A lone arginine stands on a helix at this site, amid a surface rich in aspartates. It belongs to a YCII-related domain-containing protein from Spirosoma, and the binder facing it is an antibody Fv. Every structure and outcome here is computed, and none has been tested experimentally.

The target, possibly one domain of the full protein: MQYIIHAYDHTDPDALDRRMAARPAHFTYVSQLKEKGQFLLGGALLDPAGKMIGSMLMLNMETEDQLNEYLKNDPYIVQGVWDTIDVKPFRQANV

The starting binder: VH: QVQLVESGGGLVQPGGSLRLSCAASGLDFGKYPMNWVRQAPGKGLEWVSVIYGSGSAHYADSVKGRFTISRHNSKNTLYLEMNSLRPEDTAVYYCARKEVTVYTQTWVWGQGTTVTVSS VL: DIQLTQSPSSLSASVGDRVTITCQASQDIGKKLNWYQQKPGKAPKLLIYDASNLYTGVPSRFSASGSGTDFTFTISSLQPEDIATYYCQHLFRSPSPLPTFGGGTKVEIK

Structure prediction before any mutation:
Amino acid sequence: MQYIIHAYDHTDPDALDRRMAARPAHFTYVSQLKEKGQFLLGGALLDPAGKMIGSMLMLNMETEDQLNEYLKNDPYIVQGVWDTIDVKPFRQANV
Amino acid sequence: QVQLVESGGGLVQPGGSLRLSCAASGLDFGKYPMNWVRQAPGKGLEWVSVIYGSGSAHYADSVKGRFTISRHNSKNTLYLEMNSLRPEDTAVYYCARKEVTVYTQTWVWGQGTTVTVSS
Amino acid sequence: DIQLTQSPSSLSASVGDRVTITCQASQDIGKKLNWYQQKPGKAPKLLIYDASNLYTGVPSRFSASGSGTDFTFTISSLQPEDIATYYCQHLFRSPSPLPTFGGGTKVEIK
Repeated sequence: MQYIIHAYDHTDPDALDRRMAARPAHFTYVSQLKEKGQFLLGGALLDPAGKMIGSMLMLNMETEDQLNEYLKNDPYIVQGVWDTIDVKPFRQANV
Repeated sequence: QVQLVESGGGLVQPGGSLRLSCAASGLDFGKYPMNWVRQAPGKGLEWVSVIYGSGSAHYADSVKGRFTISRHNSKNTLYLEMNSLRPEDTAVYYCARKEVTVYTQTWVWGQGTTVTVSS
Repeated sequence: DIQLTQSPSSLSASVGDRVTITCQASQDIGKKLNWYQQKPGKAPKLLIYDASNLYTGVPSRFSASGSGTDFTFTISSLQPEDIATYYCQHLFRSPSPLPTFGGGTKVEIK
């Protein structure tokens, strides 16, 4: 099952610093998921001025348990980068 | 399942100090942000502080400079050092953790520990 | 900062009455709003998540609806055990790393 994640960062004055500090670990973790075929696409959400305000990820998980394990371990969740996290089951269109 | 148990509350005089503890059971304590939330008698819930897995911390303005949040990851324990206590700090103090699952984000709460600051 | 305004701050009603509580967000938060019940001396207990979903084991007399900025919580037939303070809480994008709660609504029996 594919899942799409829309996550938005905290907006306190230290929020960007937390994101940048967690980013190397986040990229390492997501690269491991990519090797397993569990990460399909992702990137930063931007405001109109081009500032990072969140993330979008498209994941491919065989079970909800795998997705819950992801939600327990992503450095952006664990280190408090993301304030709100929206997870939806997702079906990519064939076009 | 995560369970949270607070301790260390009690009666203290204004200007005094107290240390609260929160013992966490379940998986992954050292990775997750941990929070203190308080509720004064007859009042609503008030956020006090958060500490992240990195050790970075944030505080409500009402407690900045007086309270220090910390964690001991190998003991699965969260702390709140409270100094220069005031009568308005009288409250039940809860530790809390955001829980994220596939379809929801909720909070797991402890049962609370009572702090009374009075002369 | 997203602010939540609950109305009323308190109410008294008779057993069997329909009780309605509102929560207004200072900006659009979609459906990312939870409702909690807190009895005196107890920790808050989750009743409703994501604006309208009943949490496991919660009686069906509790319901909620809304999206965007305006949210409603209803007890269809008030029972004596429903004496509590009820809070809304938002989960959508906060300026603080901690949750924001409404001011609470105290519900009492006449």

HC and LC mark the binder's heavy and light chains, each numbered sequentially, and residues without a chain label are the target's. At the start, HC CDR3 lies across Glu64, Leu67, Leu71 and the strand around Ile85. HC CDR1 and CDR2 cover Arg18 and the region around Val78, while LC CDR3 meets the loop holding Thr11.

## Candidate 1: HC 103 and LC 95

With arginine in place of HC Tyr103 and alanine in place of LC Pro95, predicted binding goes up. The tyrosine hydrogen-bonds to Glu64 and rests against Pro89, whereas the arginine forms a salt bridge with Glu64. LC Ala95 makes a backbone hydrogen bond to Thr11, which the proline only grazes. Either gain could be responsible, and both substitutions enter the running best.

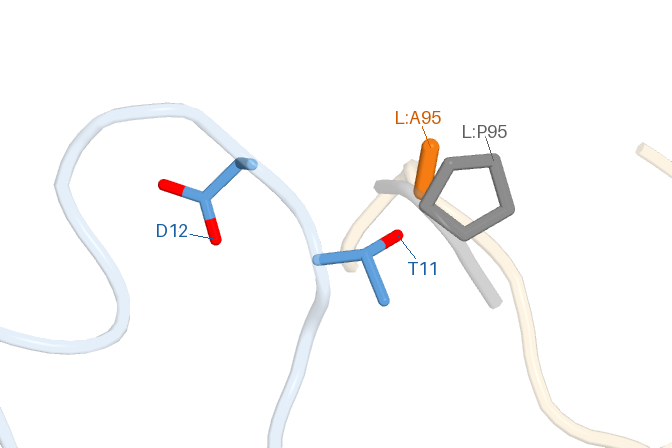
Alanine in place of LC Pro95 near Thr11 and Asp12, with the old side chain gray, the new one orange and target residues blue. Here and below, any dashes link polar atoms that lie close in one sampled model; the text follows the consensus of the predictions, so the two can differ.

## Candidate 2: HC 98, HC 100 and LC 93

This variant has histidine in place of HC Lys98, arginine in place of HC Val100 and tyrosine in place of LC Arg93. It is predicted to bind far worse, with no reliable placement on the target. The original lysine pairs with Asp83, the valine nestles against Leu71 and Ile85, and the arginine touches Tyr8. Weakening a charge pair while pushing a charge into a greasy patch is plausibly costly, though the effects cannot be separated.

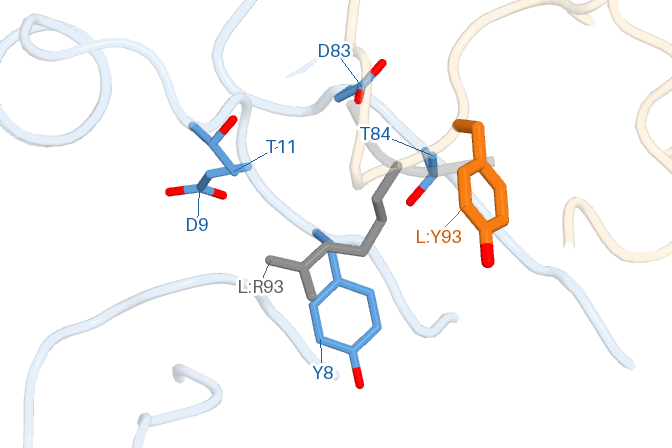
Tyrosine in place of LC Arg93, with Tyr8, Asp9, Thr11, Asp83 and Thr84.

## Candidate 3: LC 94

Tyrosine in place of LC Ser94 is likely detrimental to binding, and the variant's position on the target becomes uncertain. The serine's backbone hydrogen-bonds to Thr11 and Asp83. With the backbone so close to the target, there may be no room for a large ring.

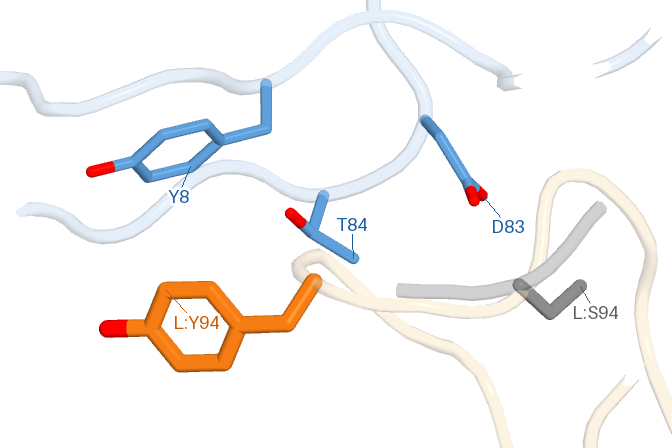
Tyrosine in place of LC Ser94, laid onto the earlier pose near Tyr8, Asp83 and Thr84.

## Candidate 4: HC 52, HC 101 and LC 92

Glutamine in place of HC Tyr52, isoleucine in place of HC Thr101 and leucine in place of LC Phe92 appear, in this model, to leave the binder much worse at binding. No dependable arrangement emerges. HC Tyr52 lies against Arg18, Gln79 and Gly80, while the other two original residues only skim the target. That makes its lost ring the natural suspect, without proving it.

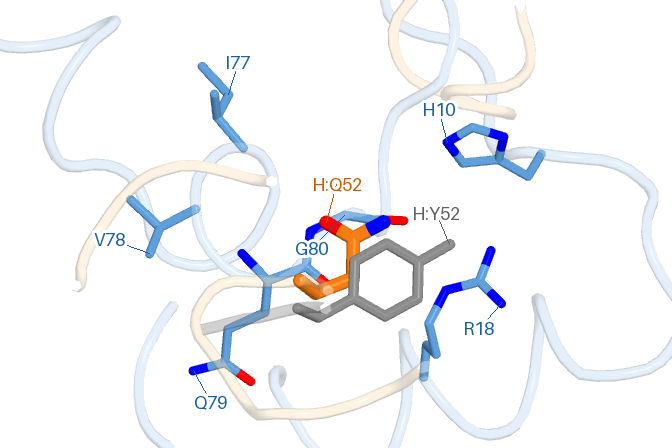
Glutamine in place of HC Tyr52, laid onto the earlier pose near Arg18, Gln79 and Gly80.

## Candidate 5: HC 102

With tyrosine in place of HC Val102, predicted binding rises sharply. The valine touches Leu67 and makes a backbone hydrogen bond to Asn68. The tyrosine keeps both and extends to Tyr3, Glu64, Val87 and Pro89, apparently filling a largely hydrophobic hollow between helix and strands. HC Arg103 also settles against Glu64, although HC Lys98 loses its salt bridge with Asp83. This becomes the running best.

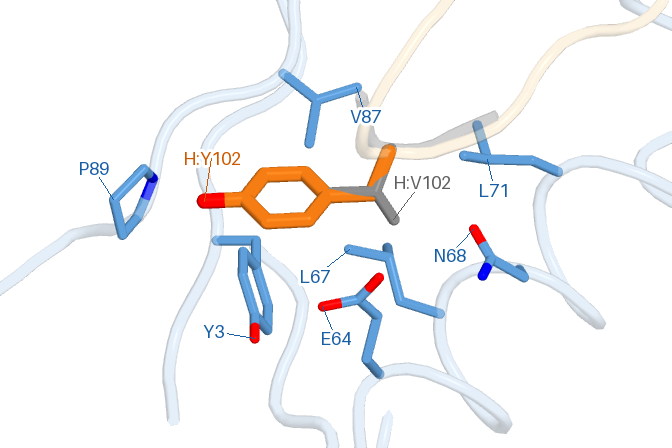
Tyrosine in place of HC Val102 among Tyr3, Glu64, Leu67, Asn68, Val87 and Pro89.

## Candidate 6: HC 102

For the variant with leucine in place of HC Tyr102, the modelled interface binds far worse. Leucine holds on to Glu64, Leu67, Val87 and the backbone bond to Asn68, but falls short of Tyr3 and Pro89. Hydrophobicity alone seems insufficient in a hollow that suits a long, flat ring.

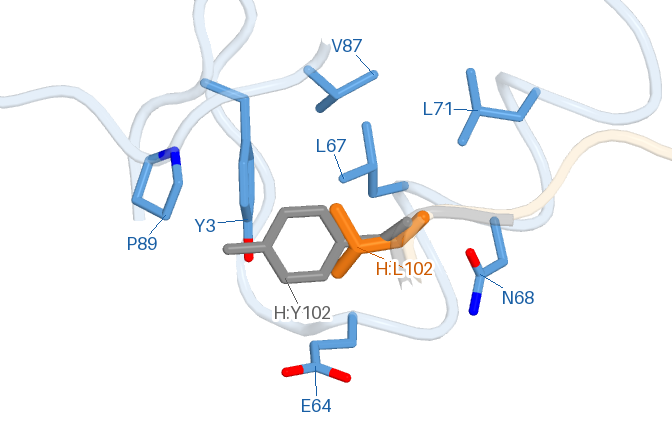
Leucine in place of HC Tyr102, with Tyr3, Glu64, Leu67, Val87 and Pro89.

## Candidate 7: HC 32 and HC 102

Glutamine in place of HC Tyr32, together with leucine in place of HC Tyr102, is likely detrimental relative to the running best. The glutamine keeps a hydrogen bond to the Lys72 backbone but gives up the ring's packing against Lys72 and Val78. Here the leucine does reach Tyr3, and HC Ser54 gains hydrogen bonds to Gln79, which may be why the drop is milder than with leucine alone.

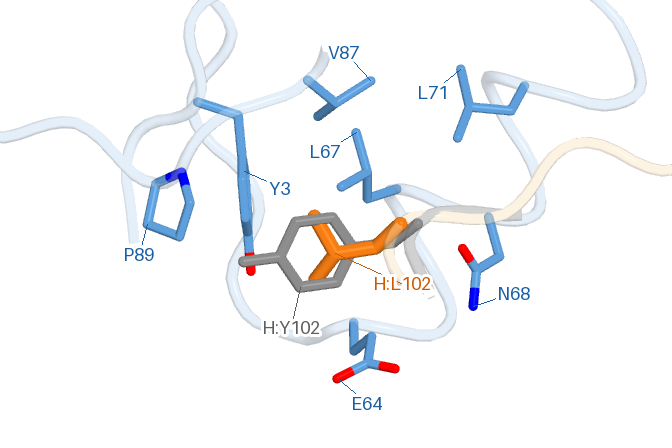
Leucine in place of HC Tyr102, with Tyr3, Leu67, Asn68, Val87 and Pro89.

## Candidate 8: HC 102, LC 92 and LC 97

Leucine in place of HC Tyr102, lysine in place of LC Phe92 and glycine in place of LC Pro97 appear to leave the modelled binder much worse at binding. The leucine again misses Tyr3 and Pro89. The lysine finds no lasting partner, and the glycine loses the proline's contact with Asp12. Since leucine alone brings a large drop, this says little about the LC substitutions.

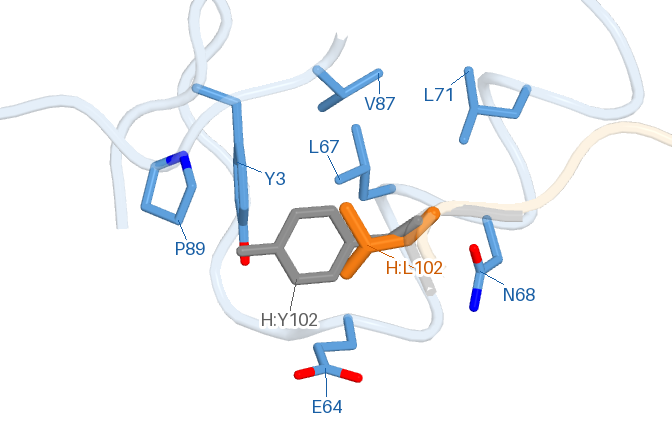
Leucine in place of HC Tyr102, with Tyr3, Glu64, Leu67, Val87 and Pro89.

## Candidate 9: HC 31 and HC 52

With arginine in place of HC Lys31 and alanine in place of HC Tyr52, predicted binding falls steeply. The arginine only brushes Val78, where the lysine sits snugly. Alanine retains Gln79 but cannot cover Arg18 and Gly80. Both positions lose packing, so either may contribute.

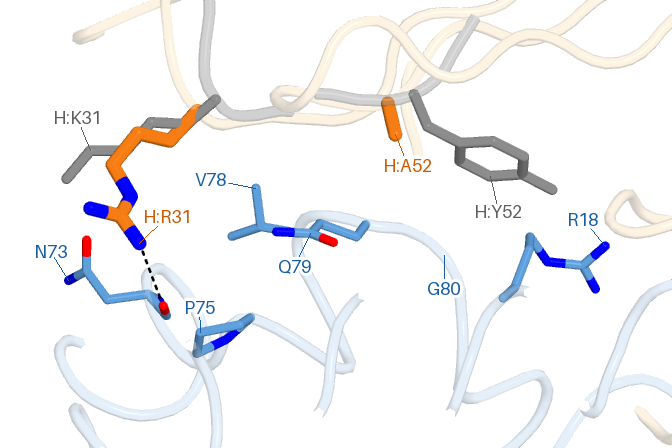
Alanine in place of HC Tyr52 and arginine in place of HC Lys31, near Arg18, Val78, Gln79 and Gly80.

## Candidate 10: HC 98, HC 102 and HC 105

This variant carries arginine in place of HC Lys98, tryptophan in place of HC Tyr102 and glutamate in place of HC Gln105. It is expected to bind far worse, and it has no trustworthy docked position. The original lysine and glutamine hydrogen-bond to the backbone of Asp83 and Ile85. Added bulk, or a negative charge beside this acidic strand, could disturb the loop's fit.

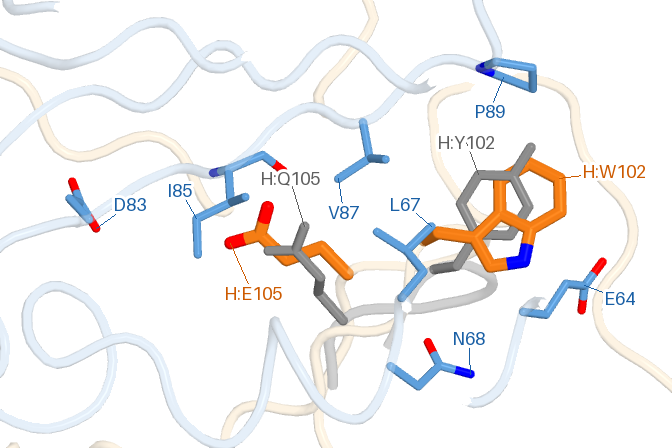
Tryptophan in place of HC Tyr102 and glutamate in place of HC Gln105, with Glu64, Leu67, Asp83, Ile85 and Val87.

## Candidate 11: HC 100, HC 102 and LC 93

Leucine in place of HC Val100, tryptophan in place of HC Tyr102 and asparagine in place of LC Arg93 are together likely to be very detrimental to binding. Tryptophan keeps much of the tyrosine's footprint and hydrogen-bonds to Glu64, but loses Tyr3. Leucine, though larger than valine, sits more loosely against Leu71 and Ile85. Asparagine abandons the arginine's contacts with Tyr8, Asp9 and Thr11. With losses so scattered, no one substitution can be blamed.

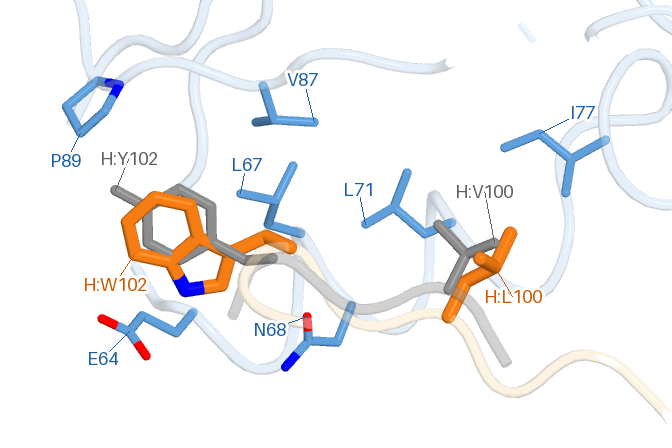
Tryptophan in place of HC Tyr102 and leucine in place of HC Val100, with Glu64, Leu67, Leu71, Val87 and Pro89.

## Candidate 12: HC 52 and LC 95

In this model, arginine in place of both HC Tyr52 and LC Ala95 appears to leave the binder worse at binding. HC Arg52 loses Gln79 and Gly80 and brings its positive charge close to Arg18, suggesting repulsion. LC Arg95 preserves the backbone bond to Thr11, but its neighbours LC Arg93 and LC Pro97 shed contacts, so it may share the cost.

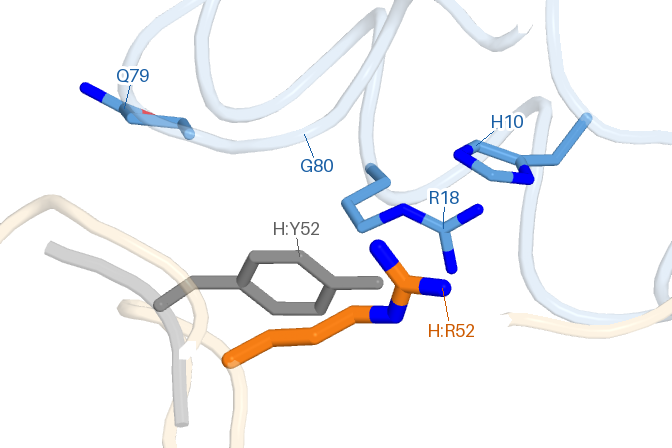
Arginine in place of HC Tyr52, with His10, Arg18, Gln79 and Gly80.

## Candidate 13: HC 103

With aspartate in place of HC Arg103, predicted binding goes down. The salt bridge and packing with Glu64 disappear, and the aspartate makes no lasting contact. This lone substitution supports the idea that Glu64 favors a long, positive partner over a short, negative one.

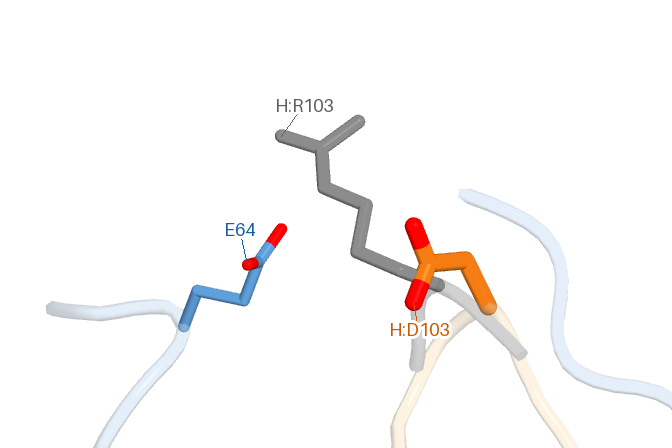
Aspartate in place of HC Arg103 near Glu64.

## Candidate 14: HC 52, LC 91 and LC 92

For the variant with phenylalanine in place of HC Tyr52, arginine in place of LC Leu91 and tryptophan in place of LC Phe92, the interface is predicted to bind far better. Phenylalanine keeps a ring against Arg18 and Gly80, while HC Pro33 takes over contact with Gln79. The arginine lies along Asp83 and Thr84, an acidic stretch that may welcome its charge, and the tryptophan has no consistent target contact. LC Tyr49 gains a hydrogen bond to Asp86 as LC Lys32 loses its salt bridge there. The credit cannot be divided, and all three substitutions join the running best.

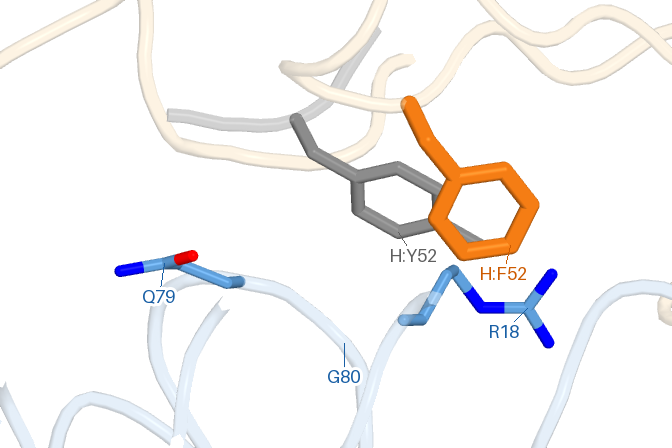
Phenylalanine in place of HC Tyr52, with Arg18, Gln79 and Gly80.

## Candidate 15: HC 31, HC 52 and LC 91

Aspartate in place of HC Lys31, tyrosine in place of HC Phe52 and isoleucine in place of LC Arg91 are likely to be strongly detrimental to binding. The tyrosine touches the same residues as the phenylalanine. Contact at HC 31 shifts from Val78 to Gln79, and the isoleucine hardly reaches Asp83 and Thr84. Those two changes, which each remove a positive charge, seem the likelier causes.

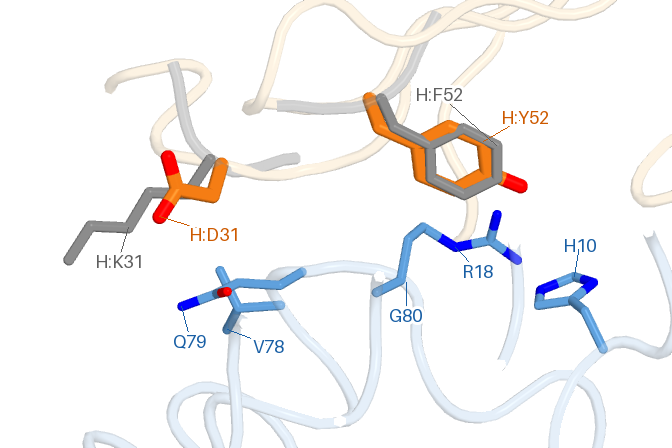
Tyrosine in place of HC Phe52 and aspartate in place of HC Lys31, near Arg18, Val78, Gln79 and Gly80.

## Candidate 16: HC 32 and LC 54

Arginine in place of HC Tyr32 and glutamate in place of LC Leu54 appear to leave the modelled binder no better or worse at binding. The arginine preserves contact with Val78 and adds a hydrogen bond to the Lys72 backbone, so a ring seems dispensable here. LC 54 has no stable contact in either form. The running best stays as it is.

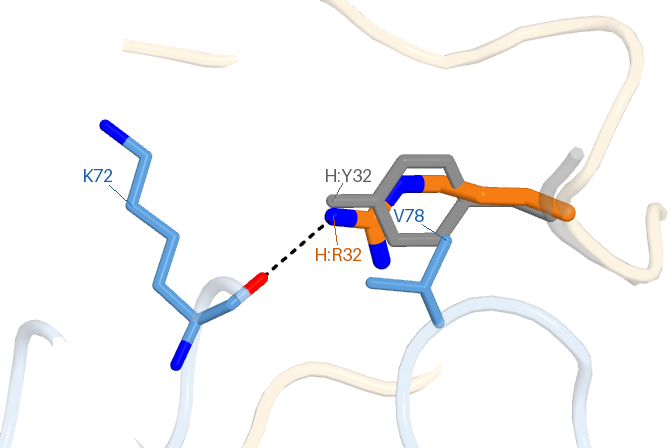
Arginine in place of HC Tyr32, with Lys72 and Val78.

## Candidate 17: HC 32 and LC 94

With aspartate in place of HC Tyr32 and valine in place of LC Ser94, predicted binding drops heavily. The short aspartate scarcely meets Val78. The valine leans on His10, and its backbone bonds there instead of to Thr11. The whole binder shifts, breaking the hydrogen bonds from HC His58 to Asp14 and LC Tyr49 to Asp86. Either substitution could drive that movement.

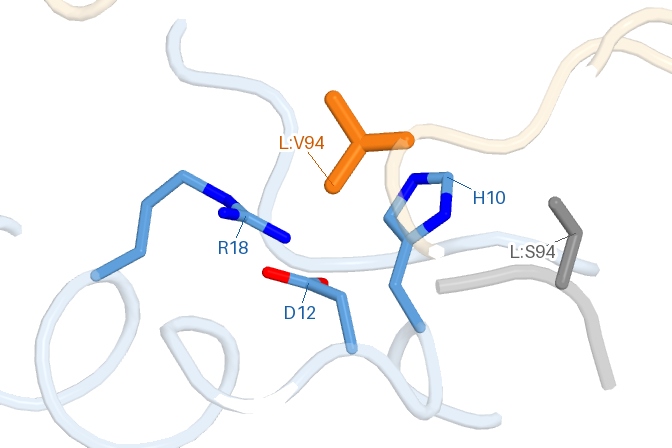
Valine in place of LC Ser94 near His10, Asp12 and Arg18, with the old binder laid onto the new pose.

## Candidate 18: HC 101, HC 102 and LC 49

This variant has serine in place of HC Thr101, isoleucine in place of HC Tyr102 and phenylalanine in place of LC Tyr49, and it is predicted to bind far worse. Serine, like threonine, only skims Asn68 and Leu71. Isoleucine keeps Tyr3 but loses Val87. Without its hydroxyl, the framework residue LC 49 forfeits hydrogen bonds to Asp86 and Lys88. Both losses could matter.

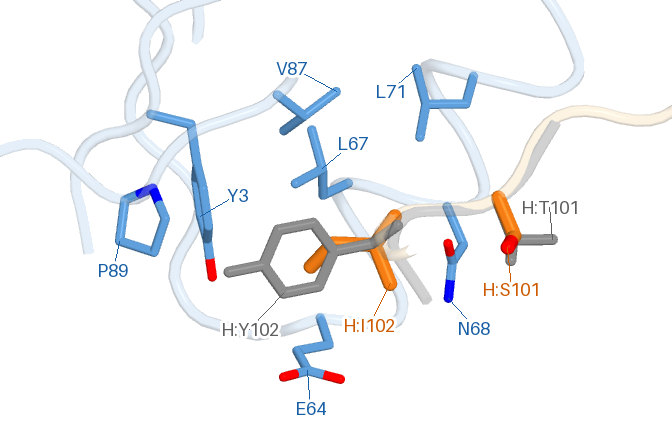
Isoleucine in place of HC Tyr102 and serine in place of HC Thr101, with Tyr3, Leu67, Asn68, Leu71 and Val87.

## What this target wants

Candidate 14 is the best overall, with a confidently modelled interface and far better predicted binding than the start. It carries HC Phe52, HC Tyr102, HC Arg103, LC Arg91, LC Trp92 and LC Ala95.

Its sequence: VH: QVQLVESGGGLVQPGGSLRLSCAASGLDFGKYPMNWVRQAPGKGLEWVSVIFGSGSAHYADSVKGRFTISRHNSKNTLYLEMNSLRPEDTAVYYCARKEVTYRTQTWVWGQGTTVTVSS VL: DIQLTQSPSSLSASVGDRVTITCQASQDIGKKLNWYQQKPGKAPKLLIYDASNLYTGVPSRFSASGSGTDFTFTISSLQPEDIATYYCQHRWRSASPLPTFGGGTKVEIK

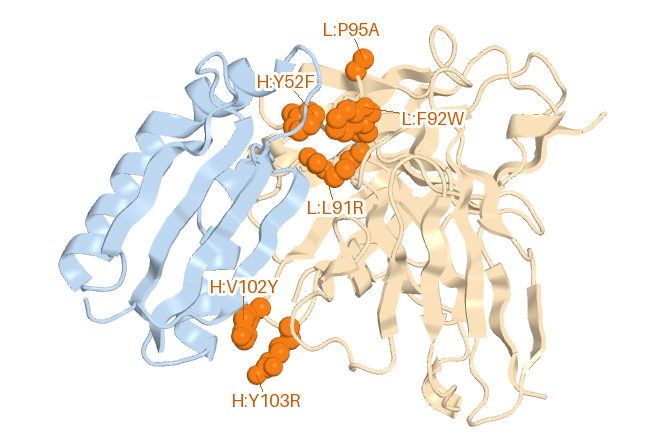
The final complex, with the target pale blue, the binder pale orange and side chains that differ from the start as orange spheres.

Most clearly, the predictions favor tyrosine at HC 102, in the hollow lined by Tyr3, Glu64, Leu67 and Val87. Valine and leucine do much worse there, as do the combinations containing isoleucine or tryptophan. They also favor arginine at HC 103 to pair with Glu64, and a small residue such as serine at LC 94, close to Thr11.

On less direct evidence, they favor an aromatic ring at HC 52 against Arg18 and Gly80, a compact valine at HC 100 against Leu71 and Ile85, and a side chain at HC 32 long enough to reach Val78. The strand from Asp83 to Lys88 seems to want polar partners, supplied by HC Lys98, HC Gln105, LC Arg91 and the hydroxyl of LC Tyr49.

The predictions argue against a negative charge facing Glu64 and bulk at LC 94 and, more tentatively, against a positive charge at HC 52 crowding Arg18.